# Varying an antibody Fv against a tetratricopeptide repeat protein

The starting design is an antibody Fv that sits on a largely helical face of a tetratricopeptide repeat family protein from Synechococcales.

Target sequence: MKASSCLEDLNLQRLDKALDHCNAVVVSHPGNPVPLTDRSLIQTLMGRDEEACADVSQALSLLKDQNKSRDPLLEHELDVRQQSCKQRDTMAGNG

Starting design: VH: EVQLVESGGGLVQPGRSLTLSCGASGFLFIIYAMHWVRQAPGKGLEWVSGISALGDDIGYADSVKGRFIISRDNAKNSLYLHMRSLTAEDTALYYCAKGGKYFYSSRSVFAYWGQGTLVTVSS VL: QSVLTQPPSVSAAPGQKVAISCSGSTSNIGALPVSWYQQFPGTAPKLLLYDNDERPSGIPDRFSGSKSGTSATLGITGLQTGDEAVYFCSTFDVILFAFLFGGGTKLTVL

The two are predicted to dock like this:
Amino acid sequence: MKASSCLEDLNLQRLDKALDHCNAVVVSHPGNPVPLTDRSLIQTLMGRDEEACADVSQALSLLKDQNKSRDPLLEHELDVRQQSCKQRDTMAGNG
Amino acid sequence: EVQLVESGGGLVQPGRSLTLSCGASGFLFIIYAMHWVRQAPGKGLEWVSGISALGDDIGYADSVKGRFIISRDNAKNSLYLHMRSLTAEDTALYYCAKGGKYFYSSRSVFAYWGQGTLVTVSS
Amino acid sequence: QSVLTQPPSVSAAPGQKVAISCSGSTSNIGALPVSWYQQFPGTAPKLLLYDNDERPSGIPDRFSGSKSGTSATLGITGLQTGDEAVYFCSTFDVILFAFLFGGGTKLTVL
């Protein structure tokens, strides 16, 4: 399965199946930030904000280990999501 | 079939405001970045603004920064461009364009375009 | 002046080939993939190539792309009168933090 396949044929009525599929993609591609980035979106759509933010943090860590990967725009996307996570924690009172 | 339909263009005086809308169908709108691209009569293409799937990342061209506000309503599959302080240099055909799943991804391209809505700013 | 520089026009006879250049810098073409758009008069642009040389479904293989350093090239072989259009290159610039389009190249098939 391709590292980019998490969001293929996404069905909003079956986000549980999308998550199961993306979990398998993440396991199949250790060290690749792409499936974690996509899983965080699925988790956000499901209202699982803590899990989504953990995936964002892990994806950013992988990009830094790759010495500023060849997709610096993915790093920016993840930085923005991480800032949203910090703001959400503040509004929810979880800090 | 992907369809993007822009509306809200028209003739406005300088200094006035206008809101453009884009209705989207044929794809899962909420997982894609969306963009506005404009083309002045007889001129080339200029990227105006873009917004991420979740709306948490927004970009603007320097020429419109501080005057234009992009937004989206994922429940209505709709993209908006709120334009303030319009000048004659904003006269253009405004296209709605579908981007990729990431706003700034290296594979983020303008794969599908609407037919555009014309904005004319004239005294 | 466009940050991405294209010749304003090119021309060739039917059956021949042309190359359309797009010159940028290390912060755009030198760092990120290039896409190309075709626009016929009175119509919206259409994605012609992405990721430097990838063709979407329905684009014939006589359209090709390449990139070297800070320049990209759109190649068209077996020219047809129906190829008369304006061609735009595009990429993202990591310093300006904006999407860029070239000024466009008008192709005339004589």

Every structure and binding effect described here is computed, not measured. Numbering runs sequentially along each chain.

CDR-H1 covers a leucine-rich patch at target L10, L12, L41 and L45. CDR-H2 spans target L41 to V80, CDR-H3 makes polar contacts with target D38 and E77, and VL meets target L73 and H76. Each variant is compared with its parent, the best design so far.

## 1. VH L28D, F103L and S106A

In the VH L28D/F103L/S106A variant, the predicted hold on the target is far weaker. No reliable pose emerges. In the parent, VH L28 lies against target L10 and L12, VH F103 has a backbone hydrogen bond with target E77, and VH S106 grazes target L73. Putting aspartate among leucines is a plausible cost.

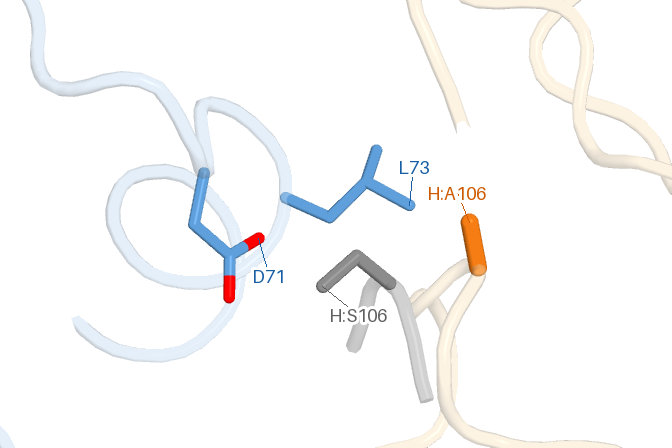
VH S106A on the parent's pose near target D71 and L73, with the old side chain gray, the new orange and target residues blue. In every panel, a dashed line is a polar contact in that particular model; the text counts only contacts that most of the models share.

## 2. VH D56V and VL L32R

The VH D56V/VL L32R variant, modelled with the target, seemingly binds about as well as the parent. VH V56 keeps the contact with target V80, and VL R32 still leans on target L73, which VL F97 now also reaches. These peripheral positions appear to tolerate a change in charge, but the parent stays.

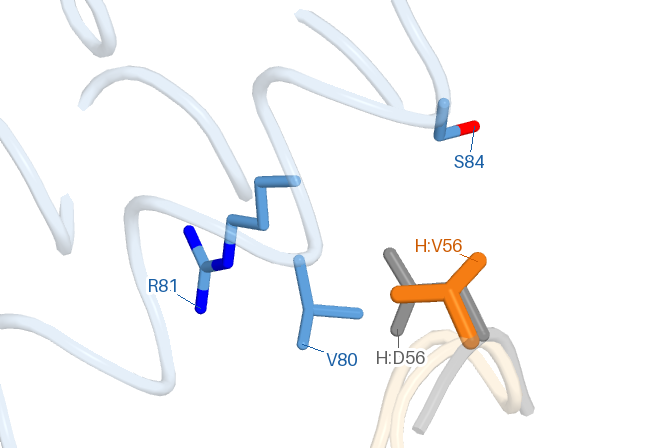
VH D56V beside target V80, R81 and S84.

## 3. VH D57W and Y102R

Introducing VH D57W and Y102R is expected to lower binding. The placement becomes uncertain. VH D57 originally hydrogen-bonds to target H76, while VH Y102 rests on target T37 and L74 and hydrogen-bonds to D38. Bulky tryptophan and charged arginine may be unable to reproduce that fit.

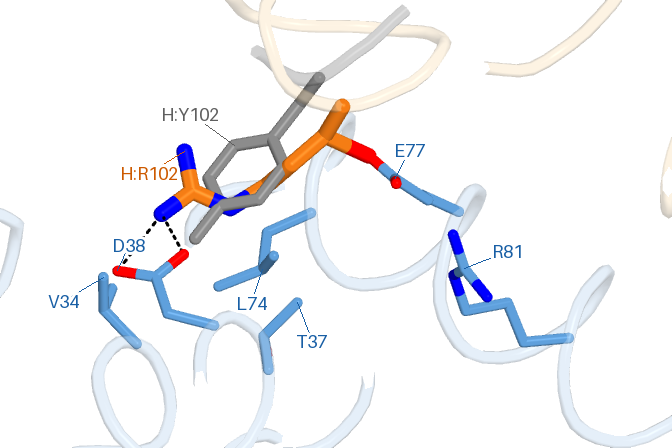
VH Y102R among target T37, D38, L74 and R81.

## 4. VH Y102E and VL F97T

With VH Y102E and VL F97T, the computed hold is much weaker. The complex has no dependable arrangement. Both changes remove aromatic rings, one against target T37 and L74, the other against target H76. Glutamate might also repel target D38, but its effect cannot be separated from the threonine's.

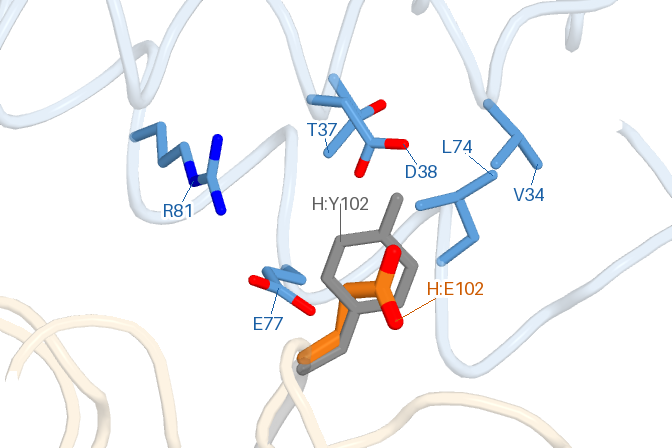
VH Y102E among target T37, D38, E77 and R81.

## 5. VL F92Q and F97N

The VL F92Q/F97N variant is, in the model, a far poorer binder. Its position is unresolved. The parent's two CDR-L3 phenylalanines cover target L73 and H76, and smaller, polar amides probably cannot replace that hydrophobic surface.

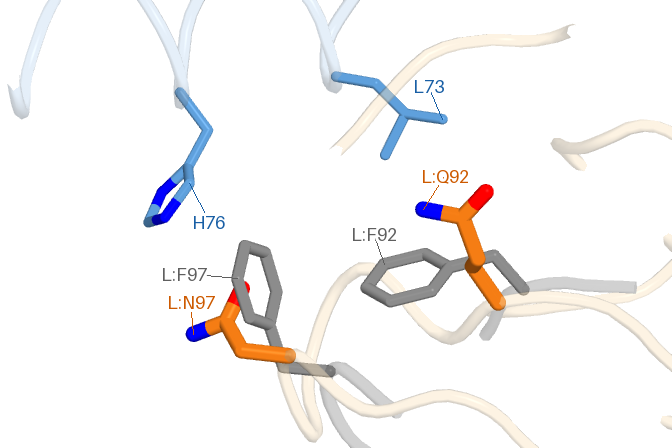
VL F92Q and F97N near target L73 and H76.

## 6. VH L54S and Y104R

Introducing VH L54S and Y104R is predicted to cut binding sharply. No trustworthy pose results. Serine likely falls short of target L41 and T44, which VH L54 touches, while arginine puts a charge where VH Y104 lies against target L73 and H76.

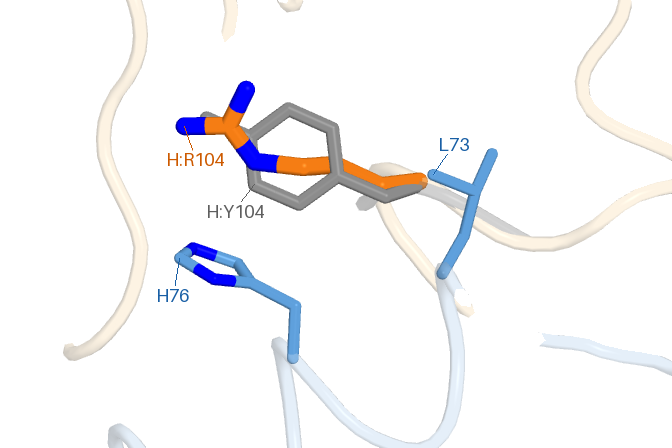
VH Y104R beside target L73 and H76.

## 7. VH F103S and VL F92Y

In the VH F103S/VL F92Y variant, the modelled grip is weaker. The docking is uncertain. Serine could in principle keep the backbone bond from VH F103 to target E77, and tyrosine retains a ring for target L73, so the parent's contacts do not readily explain the loss.

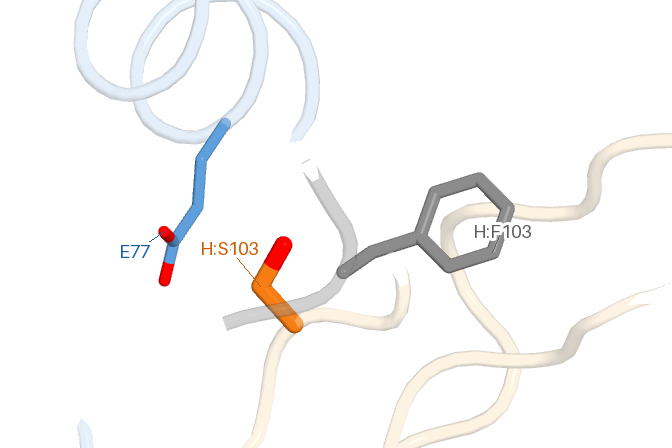
VH F103S near target E77.

## 8. VH I30L and L54S

The VH I30L/L54S variant seemingly binds far less well when modelled. It finds no convincing placement. Leucine preserves the hydrophobicity that VH I30 offers target L12 and L45. The recurring L54S, which strips bulk from beside target L41, is the likelier cause, though it is never tested alone.

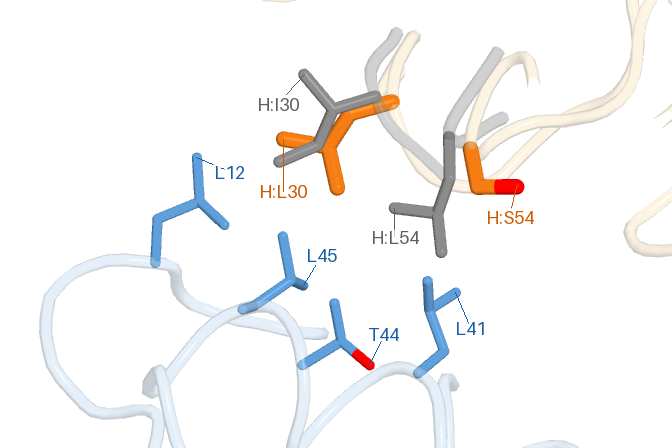
VH I30L and L54S near target L12, L41, T44 and L45.

## 9. VH D56G and S105G

Introducing VH D56G and S105G should, by prediction, reduce binding greatly. The pose is left undefined. VH D56 touches target V80 in the parent, and VH S105 only brushes target L73. Glycines at these positions may sacrifice packing or loosen CDR-H2 and CDR-H3.

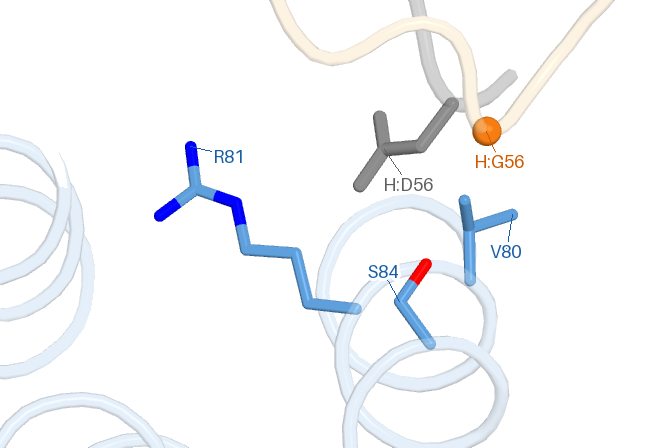
VH D56G beside target V80, R81 and S84.

## 10. VH D56I, VH Y102G and VL V94D

With VH D56I, VH Y102G and VL V94D, the predicted hold is far stronger. The pose shifts. VH I56 lies against target E77 and R81 instead of V80. VH G102 gives up the tyrosine's packing and hydrogen bond, and VH F103 now reaches target T37. VL D94, replacing a valine that scarcely met target L73, forms a salt bridge with target R70 and touches P72.

VH K101 loses its salt bridge to target D38, while VH D57 gains a hydrogen bond to the backbone of target E77. Removing the tyrosine may make room for this seating, but no change can be credited alone. This variant becomes the parent.

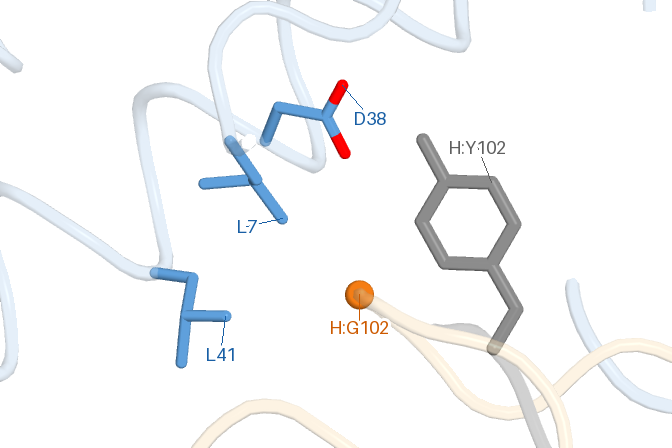
VH Y102G near target L7, D38 and L41, with the old binder laid onto the new pose.

## 11. VH I31L and VL F97D

The modelled VH I31L/VL F97D variant is seemingly a much weaker binder. It cannot be placed reliably. VH I31 meets target L10 and L41, where leucine is a conservative replacement. VL F97 now covers target P72, L73 and H76, so a small, charged aspartate there is the more probable liability.

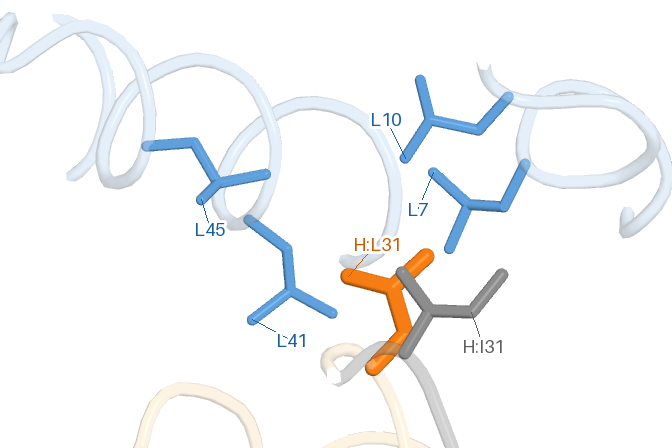
VH I31L among target L7, L10, L41 and L45.

## 12. VH S106G, VL F92R and VL D94G

Introducing VH S106G, VL F92R and VL D94G is expected to weaken binding. VH 106 trades its hydrogen bonds with target D71 for a backbone bond to target E77. VL R92 still touches target L73, VL G94 loses the bridge to target R70, and all the changed positions release target P72. A new salt bridge from VH R107 to target D71 apparently cannot compensate.

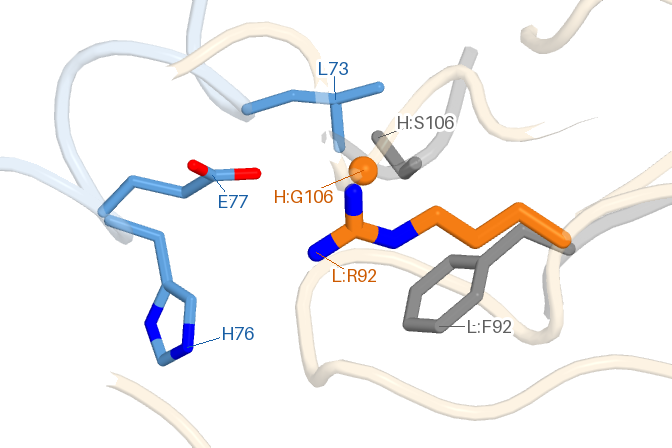
VH S106G and VL F92R near target L73, H76 and E77, with the old binder laid onto the new pose.

## 13. VH G102E and F103Y

In the VH G102E/F103Y variant, the computed hold is stronger. Where glycine made only glancing contact, VH E102 fits against target L7, T37, D38 and L41 and forms a salt bridge with R81. This may outweigh the nearby negative charge of target D38. VH Y103 keeps only target E77 from the phenylalanine's broad footprint, and VH Y104 and S105 lose hydrogen bonds.

Glutamate at VH 102 accompanied a large predicted loss in variant 4, so its effect may depend on the pose and accompanying changes. Both changes are carried forward.

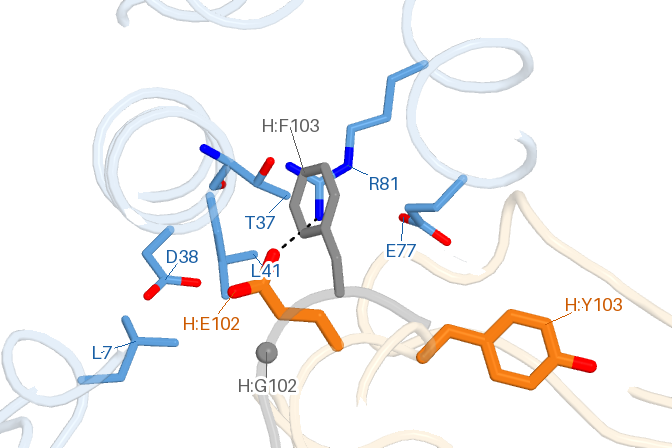
VH G102E and F103Y near target D38, L41, E77 and R81, with the old binder laid onto the new pose.

## 14. VH G100E and E102G

The VH G100E/E102G variant, modelled in the complex, is seemingly a stronger binder. VH 100 makes no consistent target contact before or after. The restored VH G102 exchanges the salt bridge for a backbone hydrogen bond to target R81. VH Y103 settles against target V34 and T37, and VH S105 regains its hydrogen bond to target D71. Relieved repulsion with target D38 or a better loop shape could explain the gain. This variant is the new parent.

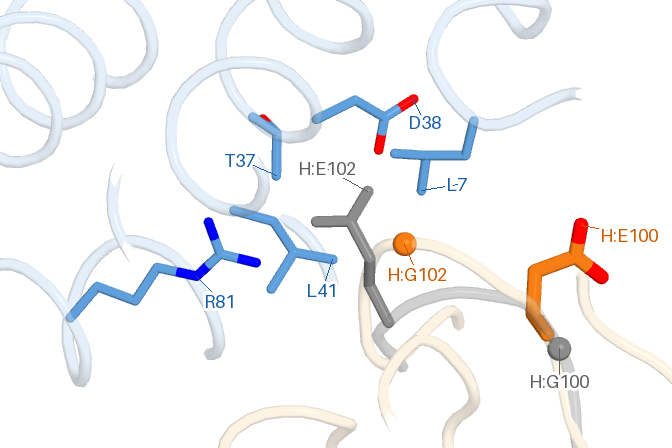
VH G100E and E102G, with target T37, D38, L41 and R81.

## 15. VH L28Y, VH D57N and VL D94N

Introducing VH L28Y, VH D57N and VL D94N is predicted to lower binding. VH Y28 keeps target L10 and L12 and adds N11. VH N57 removes a like-charge pairing with target E77, but loses the hydrogen bonds to target H76 and the E77 backbone. VL N94 hardly reaches target P72. The lost bonds and packing may matter more than the relieved repulsion, and the parent stays.

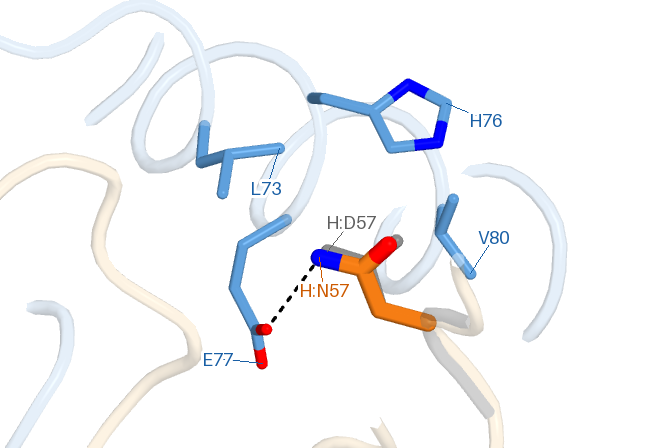
VH D57N near target H76, E77 and V80.

## The final design

Variant 14 is the best overall, with a confidently modelled interface and far stronger predicted binding than the start. It carries VH D56I, G100E, Y102G and F103Y, plus VL V94D.

Final design: VH: EVQLVESGGGLVQPGRSLTLSCGASGFLFIIYAMHWVRQAPGKGLEWVSGISALGIDIGYADSVKGRFIISRDNAKNSLYLHMRSLTAEDTALYYCAKGEKGYYSSRSVFAYWGQGTLVTVSS VL: QSVLTQPPSVSAAPGQKVAISCSGSTSNIGALPVSWYQQFPGTAPKLLLYDNDERPSGIPDRFSGSKSGTSATLGITGLQTGDEAVYFCSTFDDILFAFLFGGGTKLTVL

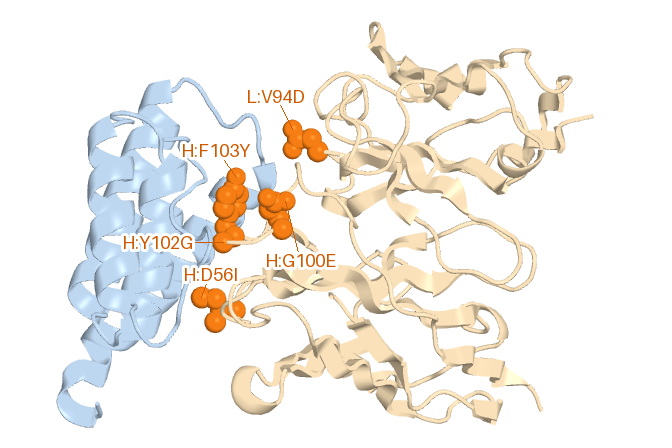
The final complex, with the target pale blue, the binder pale orange and side chains that differ from the start as orange spheres.

## What this target wants

Since the changes come in groups, preferences at single positions are inferences. The predictions favor hydrophobic cover on two patches: VH L28, I30, I31 and L54 over the target's leucines, and VL F92, VL F97 and VH Y104 around target P72, L73 and H76.

They also favor aspartate at VH 57 for hydrogen bonds with target H76 and E77, serines at VH 105 and 106 for target D71, and aspartate at VL 94 beside target P72. Isoleucine at VH 56 suits target V80 and R81. Glycine at VH 102 lets the backbone bond to target R81, next to an aromatic VH 103 covering target V34, T37 and L74. VH E100 may help indirectly.

The predictions argue against small polar or charged replacements at VL 97, serine at VH 54, and giving up hydrogen bonds merely to remove a like charge.